# Side-chain substitutions in a nanobody modelled against an antitoxin

A methionine in a helix of the target, an antitoxin, marked the site studied here, with both hydrophobic and charged residues around it. The binder was a nanobody of 119 residues. All structures and outcomes came from computational prediction rather than measurement, and real binding may differ.

Target sequence: MEAISYTKARNNFADIMERVCVDHTSVVVTRQKQKPVVIMSLEDYNAMEETLYLLKSPKNAARLKRAINDFEANKNFKTMSL

Starting nanobody: QVQLVESGGGLVQAGGSLRLSCAASGSIFSTNVMGWYRQAPGKQRELVAAISSLGLTVYADSVKGRFTISRDNAKNTVYLQMNSLKPGDTAVYYCNLILPKGKEREYYWGQGTQVTVSS

Modelled complex:
Amino acid sequence: MEAISYTKARNNFADIMERVCVDHTSVVVTRQKQKPVVIMSLEDYNAMEETLYLLKSPKNAARLKRAINDFEANKNFKTMSL
Amino acid sequence: QVQLVESGGGLVQAGGSLRLSCAASGSIFSTNVMGWYRQAPGKQRELVAAISSLGLTVYADSVKGRFTISRDNAKNTVYLQMNSLKPGDTAVYYCNLILPKGKEREYYWGQGTQVTVSS
């Protein structure tokens, strides 16, 4: 996760918002004497939370088992809808 | 592509501790979920713990209070601290990375590391 200073974030805020949304990245803003914050797209945040939720489901465990079998058949990765 | 390198498995006595590490390299979106799964002989692979790039965690009920997942985002590395180990924790532990892409998710797996808990 990329980290940038508060001053850089303030001076480039619109560009940072565009970059996190277009590139599907997240940026940590560091601040002196204050806790850091994260900037990310709402869409990516929701997708990540949904992924964690779906990992708990036995139905999704069965779909994940299929992706493992395809990987072991010498495929680099597998995409699937959940 | 993405490569996952696991370390830290081995033989440990019941009640002992072990720390697993998994480093991810390659073309990785900073928004991701990393985790640990395990598979004992004759059983289905099951989730142990997962952690998002924001630090949000999930745990299997069987490991809550005993295992702690953590990550170092700068190194794209996930850790599993396993305490109070039981013989039933014996399994191959697999590192996993998920890149969430809306309806389609890219899944990456390590080769696995053996954890054996002797009584």

Residues were numbered sequentially along each chain, without an antibody numbering scheme. The methionine, target M48, initially lay against binder T31, S52 and L54. Each round altered the best nanobody so far, called the template, and was judged against it.

## Round 1: T31S

The first substitution, T31S, removed a methyl group from a CDR1 threonine that packed against target M40, D44 and M48. It was predicted to make little difference, and the template stood. The serine kept D44 and M48 and exchanged M40 for a hydrogen bond to target S26, so a polar gain may have offset lost packing.

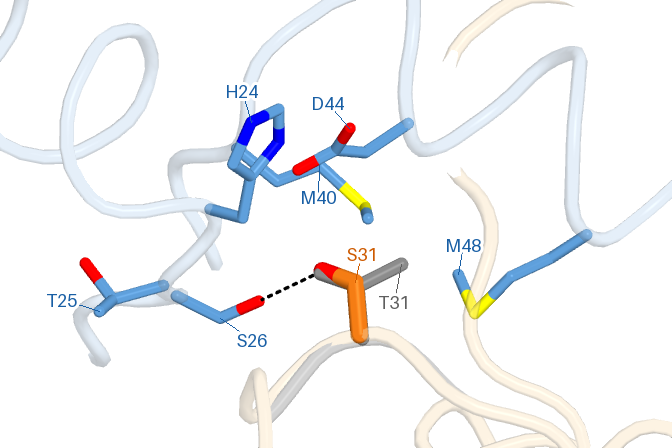
T31S near target S26, M40, D44 and M48, with the old side chain gray, the new one orange and target residues blue. Dashes in these pictures mark polar contacts in a single prediction; the discussion ignores those that don't recur across predictions.

## Round 2: S30M

S30M replaced a CDR1 serine that hydrogen-bonded to target S26, including its backbone. With it, the binder was expected to grip about as well as before, and it was not adopted. The variant could not be placed reliably on the target, so the methionine's contacts remained unknown.

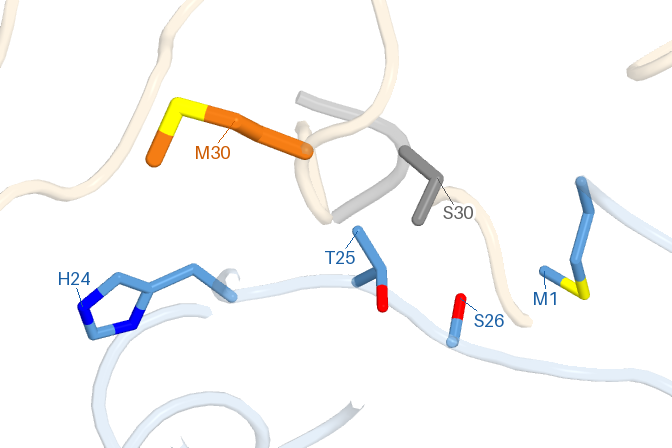
S30M near target H24, T25 and S26, with the variant laid onto the earlier pose.

## Round 3: L56K

In CDR2, L56K put a lysine in place of a leucine resting on target L52. In the modelled complex, the variant bound more favorably and became the template. The lysine lay along target E49 and formed a salt bridge with it. Its long, positively tipped side chain probably suited this acidic edge of the helix better than leucine had.

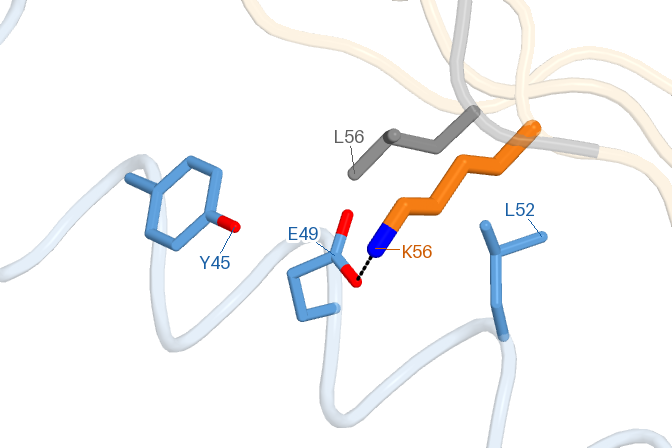
L56K beside target Y45, E49 and L52.

## Round 4: S53E

S53E lengthened a CDR2 residue that only grazed target M48. Against the template, it was predicted to bind better, and it was carried forward. The glutamate packed on target M1, while binder T31 gained a backbone-to-backbone hydrogen bond with target H24 and binder L54 settled against target V38. Binder F29, S30 and V33 each lost contact in part. The benefit may have come from this resettling rather than from the added charge.

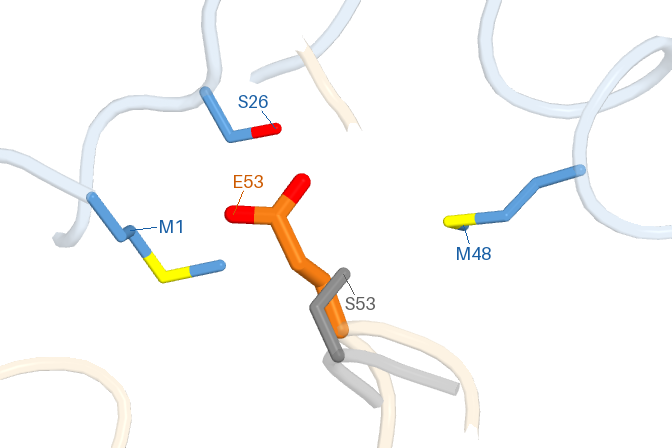
S53E with target M1, S26 and M48.

## Round 5: T31V and P100I

T31V and P100I were made together. The threonine hydrogen-bonded to target H24 and S26 and touched M48, while the CDR3 proline lay on target A47 and M48. The pair emerged as probably tighter than the template in the prediction, and both were kept.

The valine retained the backbone bond to H24 and packed against target T25, M40, D44 and M48, while the isoleucine kept the proline's partners. Binder E53 also gained a hydrogen bond to target S26, and binder S30 and K101 reached H24. Fuller hydrophobic packing around M48 was a plausible cause, but neither substitution could be credited alone.

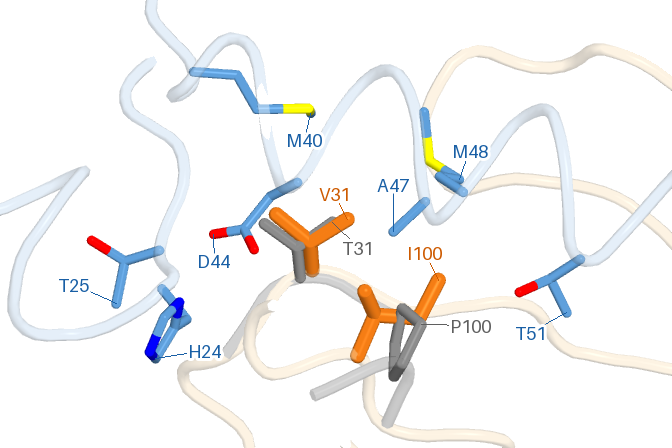
T31V and P100I among target H24, T25, M40, D44, A47 and M48.

## Round 6: V31S and V33P

V31S and V33P altered two CDR1 valines, the first covering target T25, M40, D44 and M48 and the second target T51 and L52. The combination was predicted to be a large setback and was discarded. Both new residues barely reached the target, and the backbone bond to H24 disappeared, as did some CDR2 contacts. Serine had been tolerated in place of threonine in round 1, so proline may have distorted the backbone, although losing the packing of V31 could also have been costly.

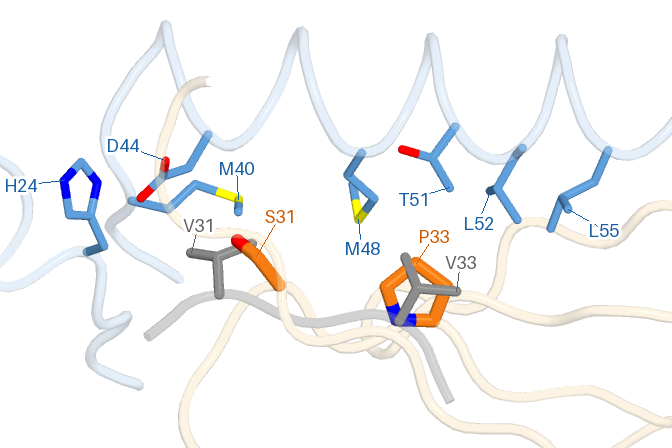
V31S and V33P facing target M40, D44, M48, T51 and L52.

## Round 7: F29S and E104L

F29S removed a CDR1 ring that only brushed target H24, T25 and S26, and E104L replaced a CDR3 glutamate lying on target T79. With both, the binder's expected grip was about the same, and neither was retained. The serine remained marginal and the leucine found no lasting partner, suggesting that both positions were peripheral in this pose.

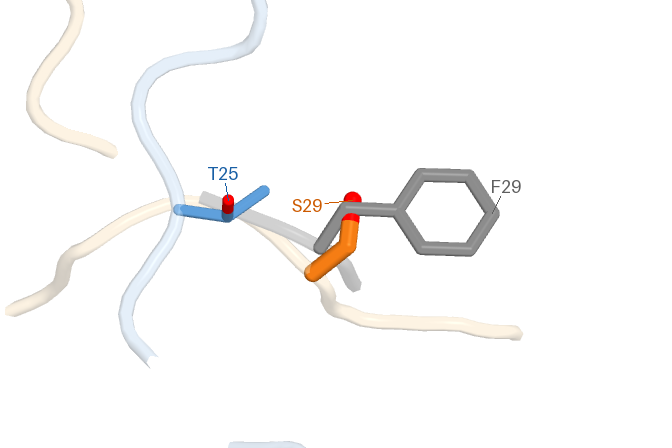
F29S near target T25, with the old binder laid onto the new pose.

## Round 8: K101R

K101R exchanged one basic residue for another where CDR3 leaned on target H24. The modelled variant bound as favorably as the template, which was left unchanged. Arginine made the same contact, and its larger charged group apparently found nothing further to engage.

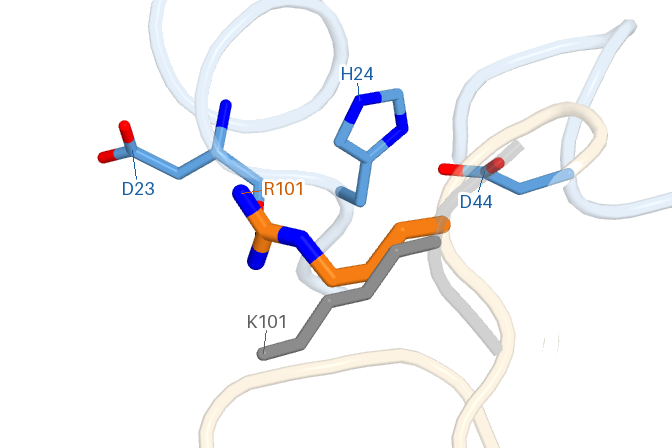
K101R with target D23, H24 and D44.

## Round 9: L54I

L54I moved the branch point of a CDR2 leucine nestled among target V38, M40, Y45 and M48. Relative to the template, it was computed to bind equally well, and leucine was retained. Isoleucine held Y45 and M48 but lost V38 and M40, implying that this hydrophobic patch tolerated some change of shape.

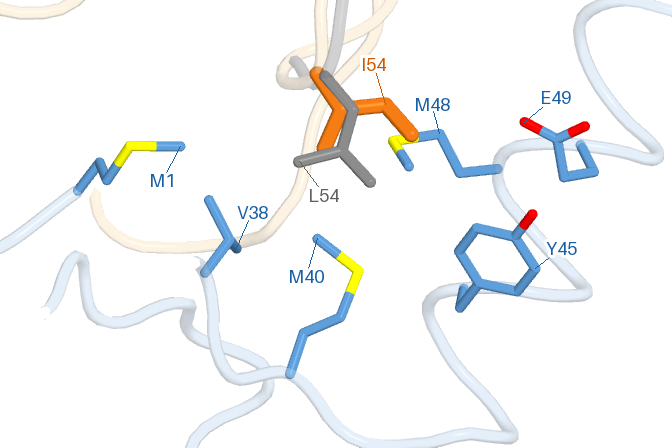
L54I against target V38, M40, Y45 and M48.

## Round 10: Y107E

Y107E replaced a CDR3 tyrosine that packed on target L64, F77 and M80. The prediction marked it as probably tighter, and it became the template. The pose shifted, and the glutamate formed a salt bridge with target K65. Binder Y37, in the framework, also packed on and hydrogen-bonded to that lysine, while binder E104 met target F71. The new polar network seemed to outweigh the lost aromatic packing, though the wider rearrangement may have contributed.

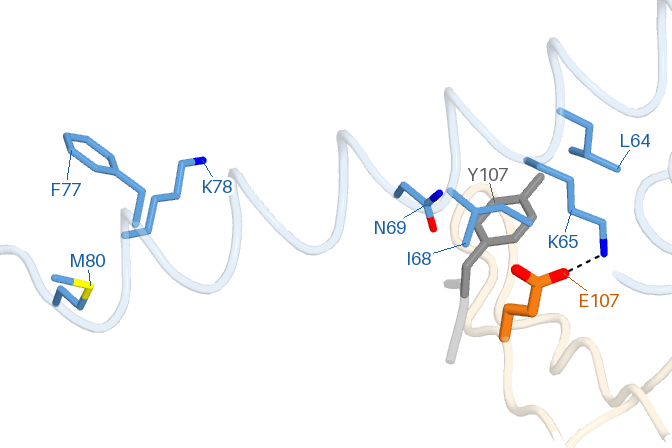
Y107E with target L64, K65, F77 and M80.

## Round 11: G102P

G102P altered a CDR3 glycine whose backbone hydrogen-bonded to target H24 and D44. It was predicted to be a setback and was not kept. Proline rested on target H24 and E43 without those bonds, and binder R105 lost its bond to the backbone of target A47. Lacking an amide hydrogen and restricted in its backbone angles, proline probably could not reproduce the glycine's fit.

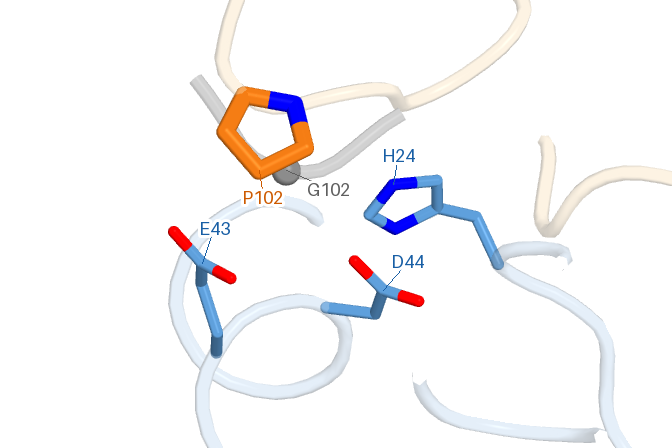
G102P near target H24, E43 and D44.

## Round 12: K101R

K101R was tried again in the newer template, where the lysine still touched target H24. The binder was expected to grip about as well with it, so lysine stayed. Arginine again simply packed on H24, and binder E106 came near the like-charged target E72 at no evident cost.

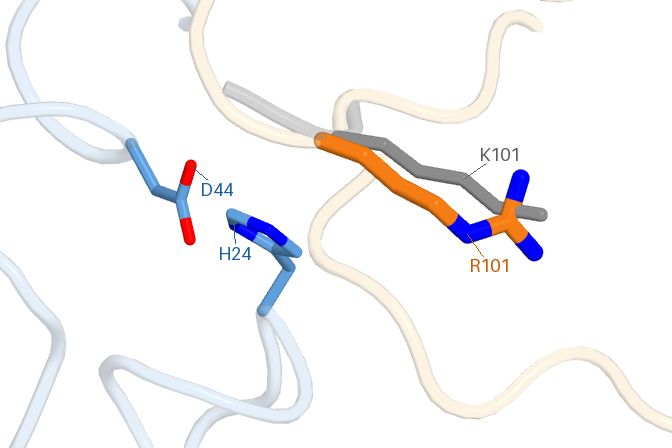
K101R beside target H24 and D44.

## Round 13: N96E

N96E placed a charge on a CDR3 residue that hydrogen-bonded to target K65. In the computed complex, the variant bound about as favorably as the template and was set aside. Glutamate formed a salt bridge with K65 and binder I98 touched target L55, but binder Y37 lost its hydrogen bond to the lysine. With binder E107 already paired there, another acid may merely have displaced an existing partner.

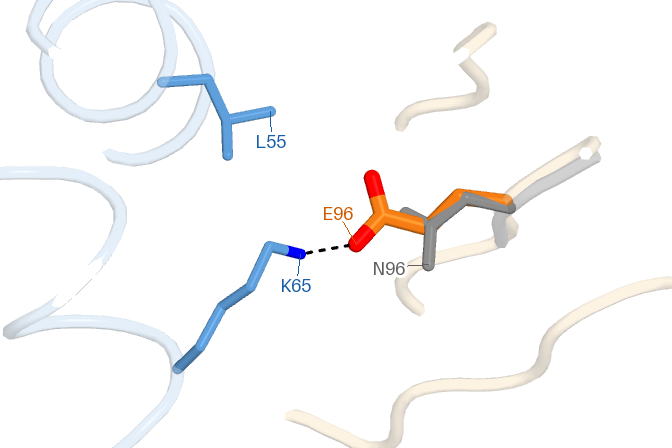
N96E with target L55 and K65.

## Round 14: N96K and G102E

N96K and G102E changed both the asparagine bonded to target K65 and the glycine bonded to target H24 and D44. Compared with the template, the pair was predicted to bind worse and was dropped. The new lysine had no stable partner, binder Y37 parted from K65, and the glutamate touched H24 without the backbone bonds. Each substitution brought a charge toward like charges on the target, so either could have been responsible.

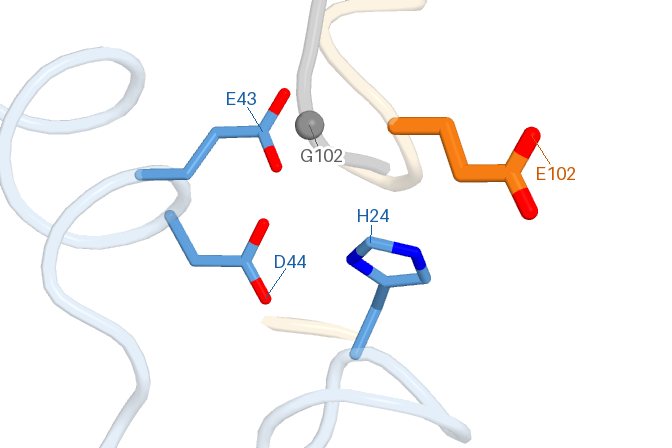
G102E near target H24, E43 and D44.

## Round 15: V31F and S52A

V31F enlarged the valine lying on target T25, M40, D44 and M48, while S52A trimmed a CDR2 serine on target M48 and L52. The model indicated probably much looser binding, and the template stood. Phenylalanine kept the H24 backbone bond but packed only on target S26 and M40, and binder E53 lost its bond to S26. Alanine preserved the serine's contacts, making an oversized ring the likelier cause, although it was not tested alone.

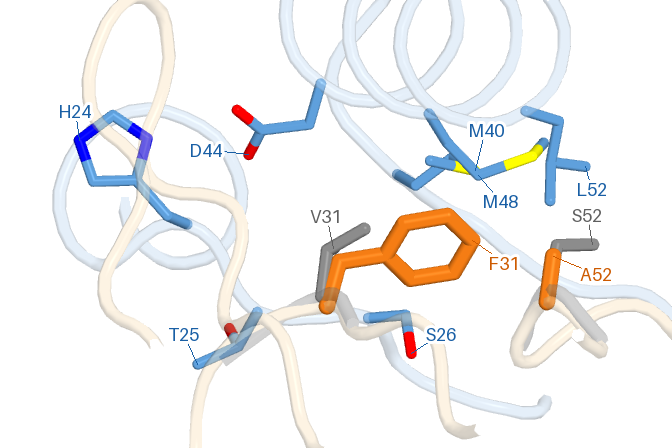
V31F and S52A with target H24, S26, M40, M48 and L52.

## Round 16: S52D

S52D introduced an acid at the same serine, which sat against target M48 and L52. Its predicted effect was negligible, and serine was kept. Aspartate maintained both contacts but approached target E49. Any repulsion was apparently small or offset, perhaps by binder K56 pairing with that glutamate.

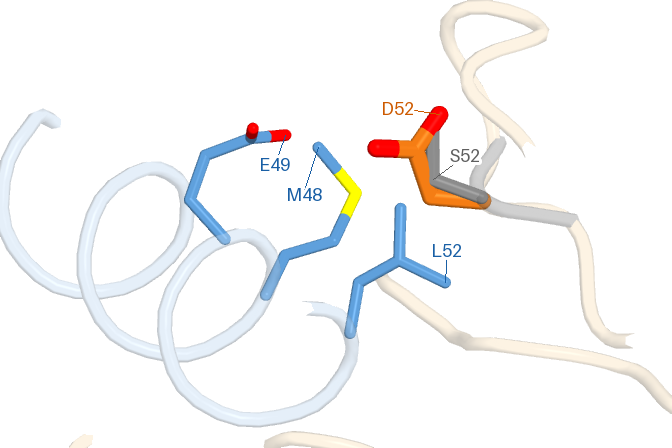
S52D beside target M48, E49 and L52.

## Round 17: R105L

R105L replaced a CDR3 arginine that formed a salt bridge with target E50, hydrogen-bonded to T51 and the A47 backbone, and packed on L64 and I68. With leucine, the binder was expected to grip about equally well, and the template was unchanged. Only the I68 contact survived, and binder E107 also came to touch I68. The contacts did not explain why so large a loss cost so little.

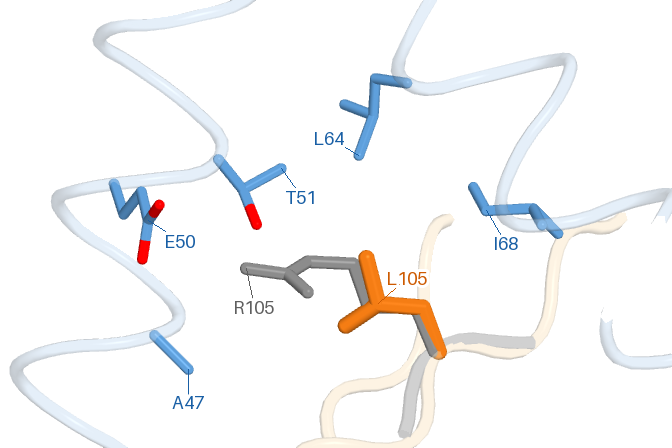
R105L among target A47, E50, T51, L64 and I68.

## Round 18: G102S and R105H

G102S and R105H altered the glycine bonded to target H24 and D44 and the arginine spanning target A47, E50, T51, L64 and I68. The modelled variant bound less favorably and was not adopted. Serine hydrogen-bonded to target E43 in place of the glycine's partners, and histidine kept only T51 and I68. Because leucine had been tolerated at 105, loss of the glycine was the more plausible cause, though the two were not separated.

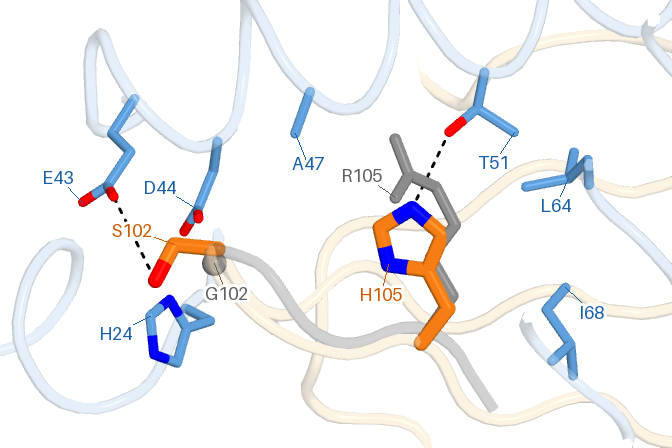
G102S and R105H with target H24, E43, D44, T51 and I68.

## The final design and the preferences of the site

The best design was the template established in round 10, carrying T31V, S53E, L56K, P100I and Y107E. It was predicted to bind far better than the starting nanobody, and its interface was modelled with confidence.

Final nanobody: QVQLVESGGGLVQAGGSLRLSCAASGSIFSVNVMGWYRQAPGKQRELVAAISELGKTVYADSVKGRFTISRDNAKNTVYLQMNSLKPGDTAVYYCNLILIKGKEREEYWGQGTQVTVSS

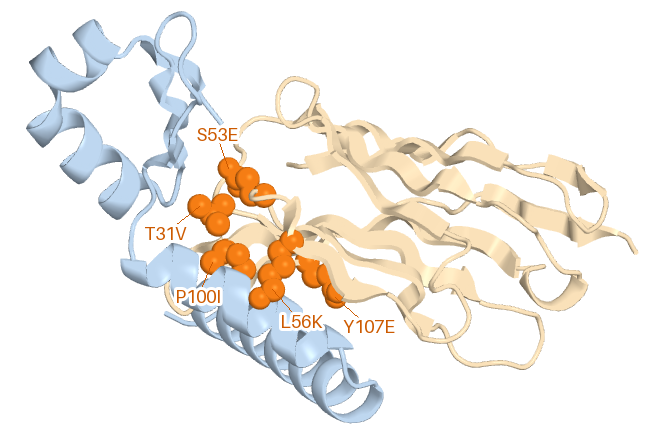
The final complex, with the target pale blue, the binder pale orange and side chains that differ from the start as orange spheres.

The predictions favored a hydrophobic center around target M48, covered by aliphatic side chains at binder positions 31, 54 and 100, with V33 on target T51 and L52. At its edges they favored complementary charges: a lysine at 56 for target E49, and a glutamate at 107 for target K65, supported by binder Y37 and N96. A glutamate at 53, beside target M1 and S26, was also preferred, for less certain reasons.

Backbone hydrogen bonds held binder V31 to target H24, and binder G102 to H24 and D44. Every variant lacking that glycine was predicted to bind worse. Binder positions 52, 101 and 105 were more permissive, and a further acid facing K65 added nothing. The predictions argued against replacing G102 and, with less certainty because the substitutions came in pairs, against an aromatic ring at 31, proline at 33 or a positive charge at 96.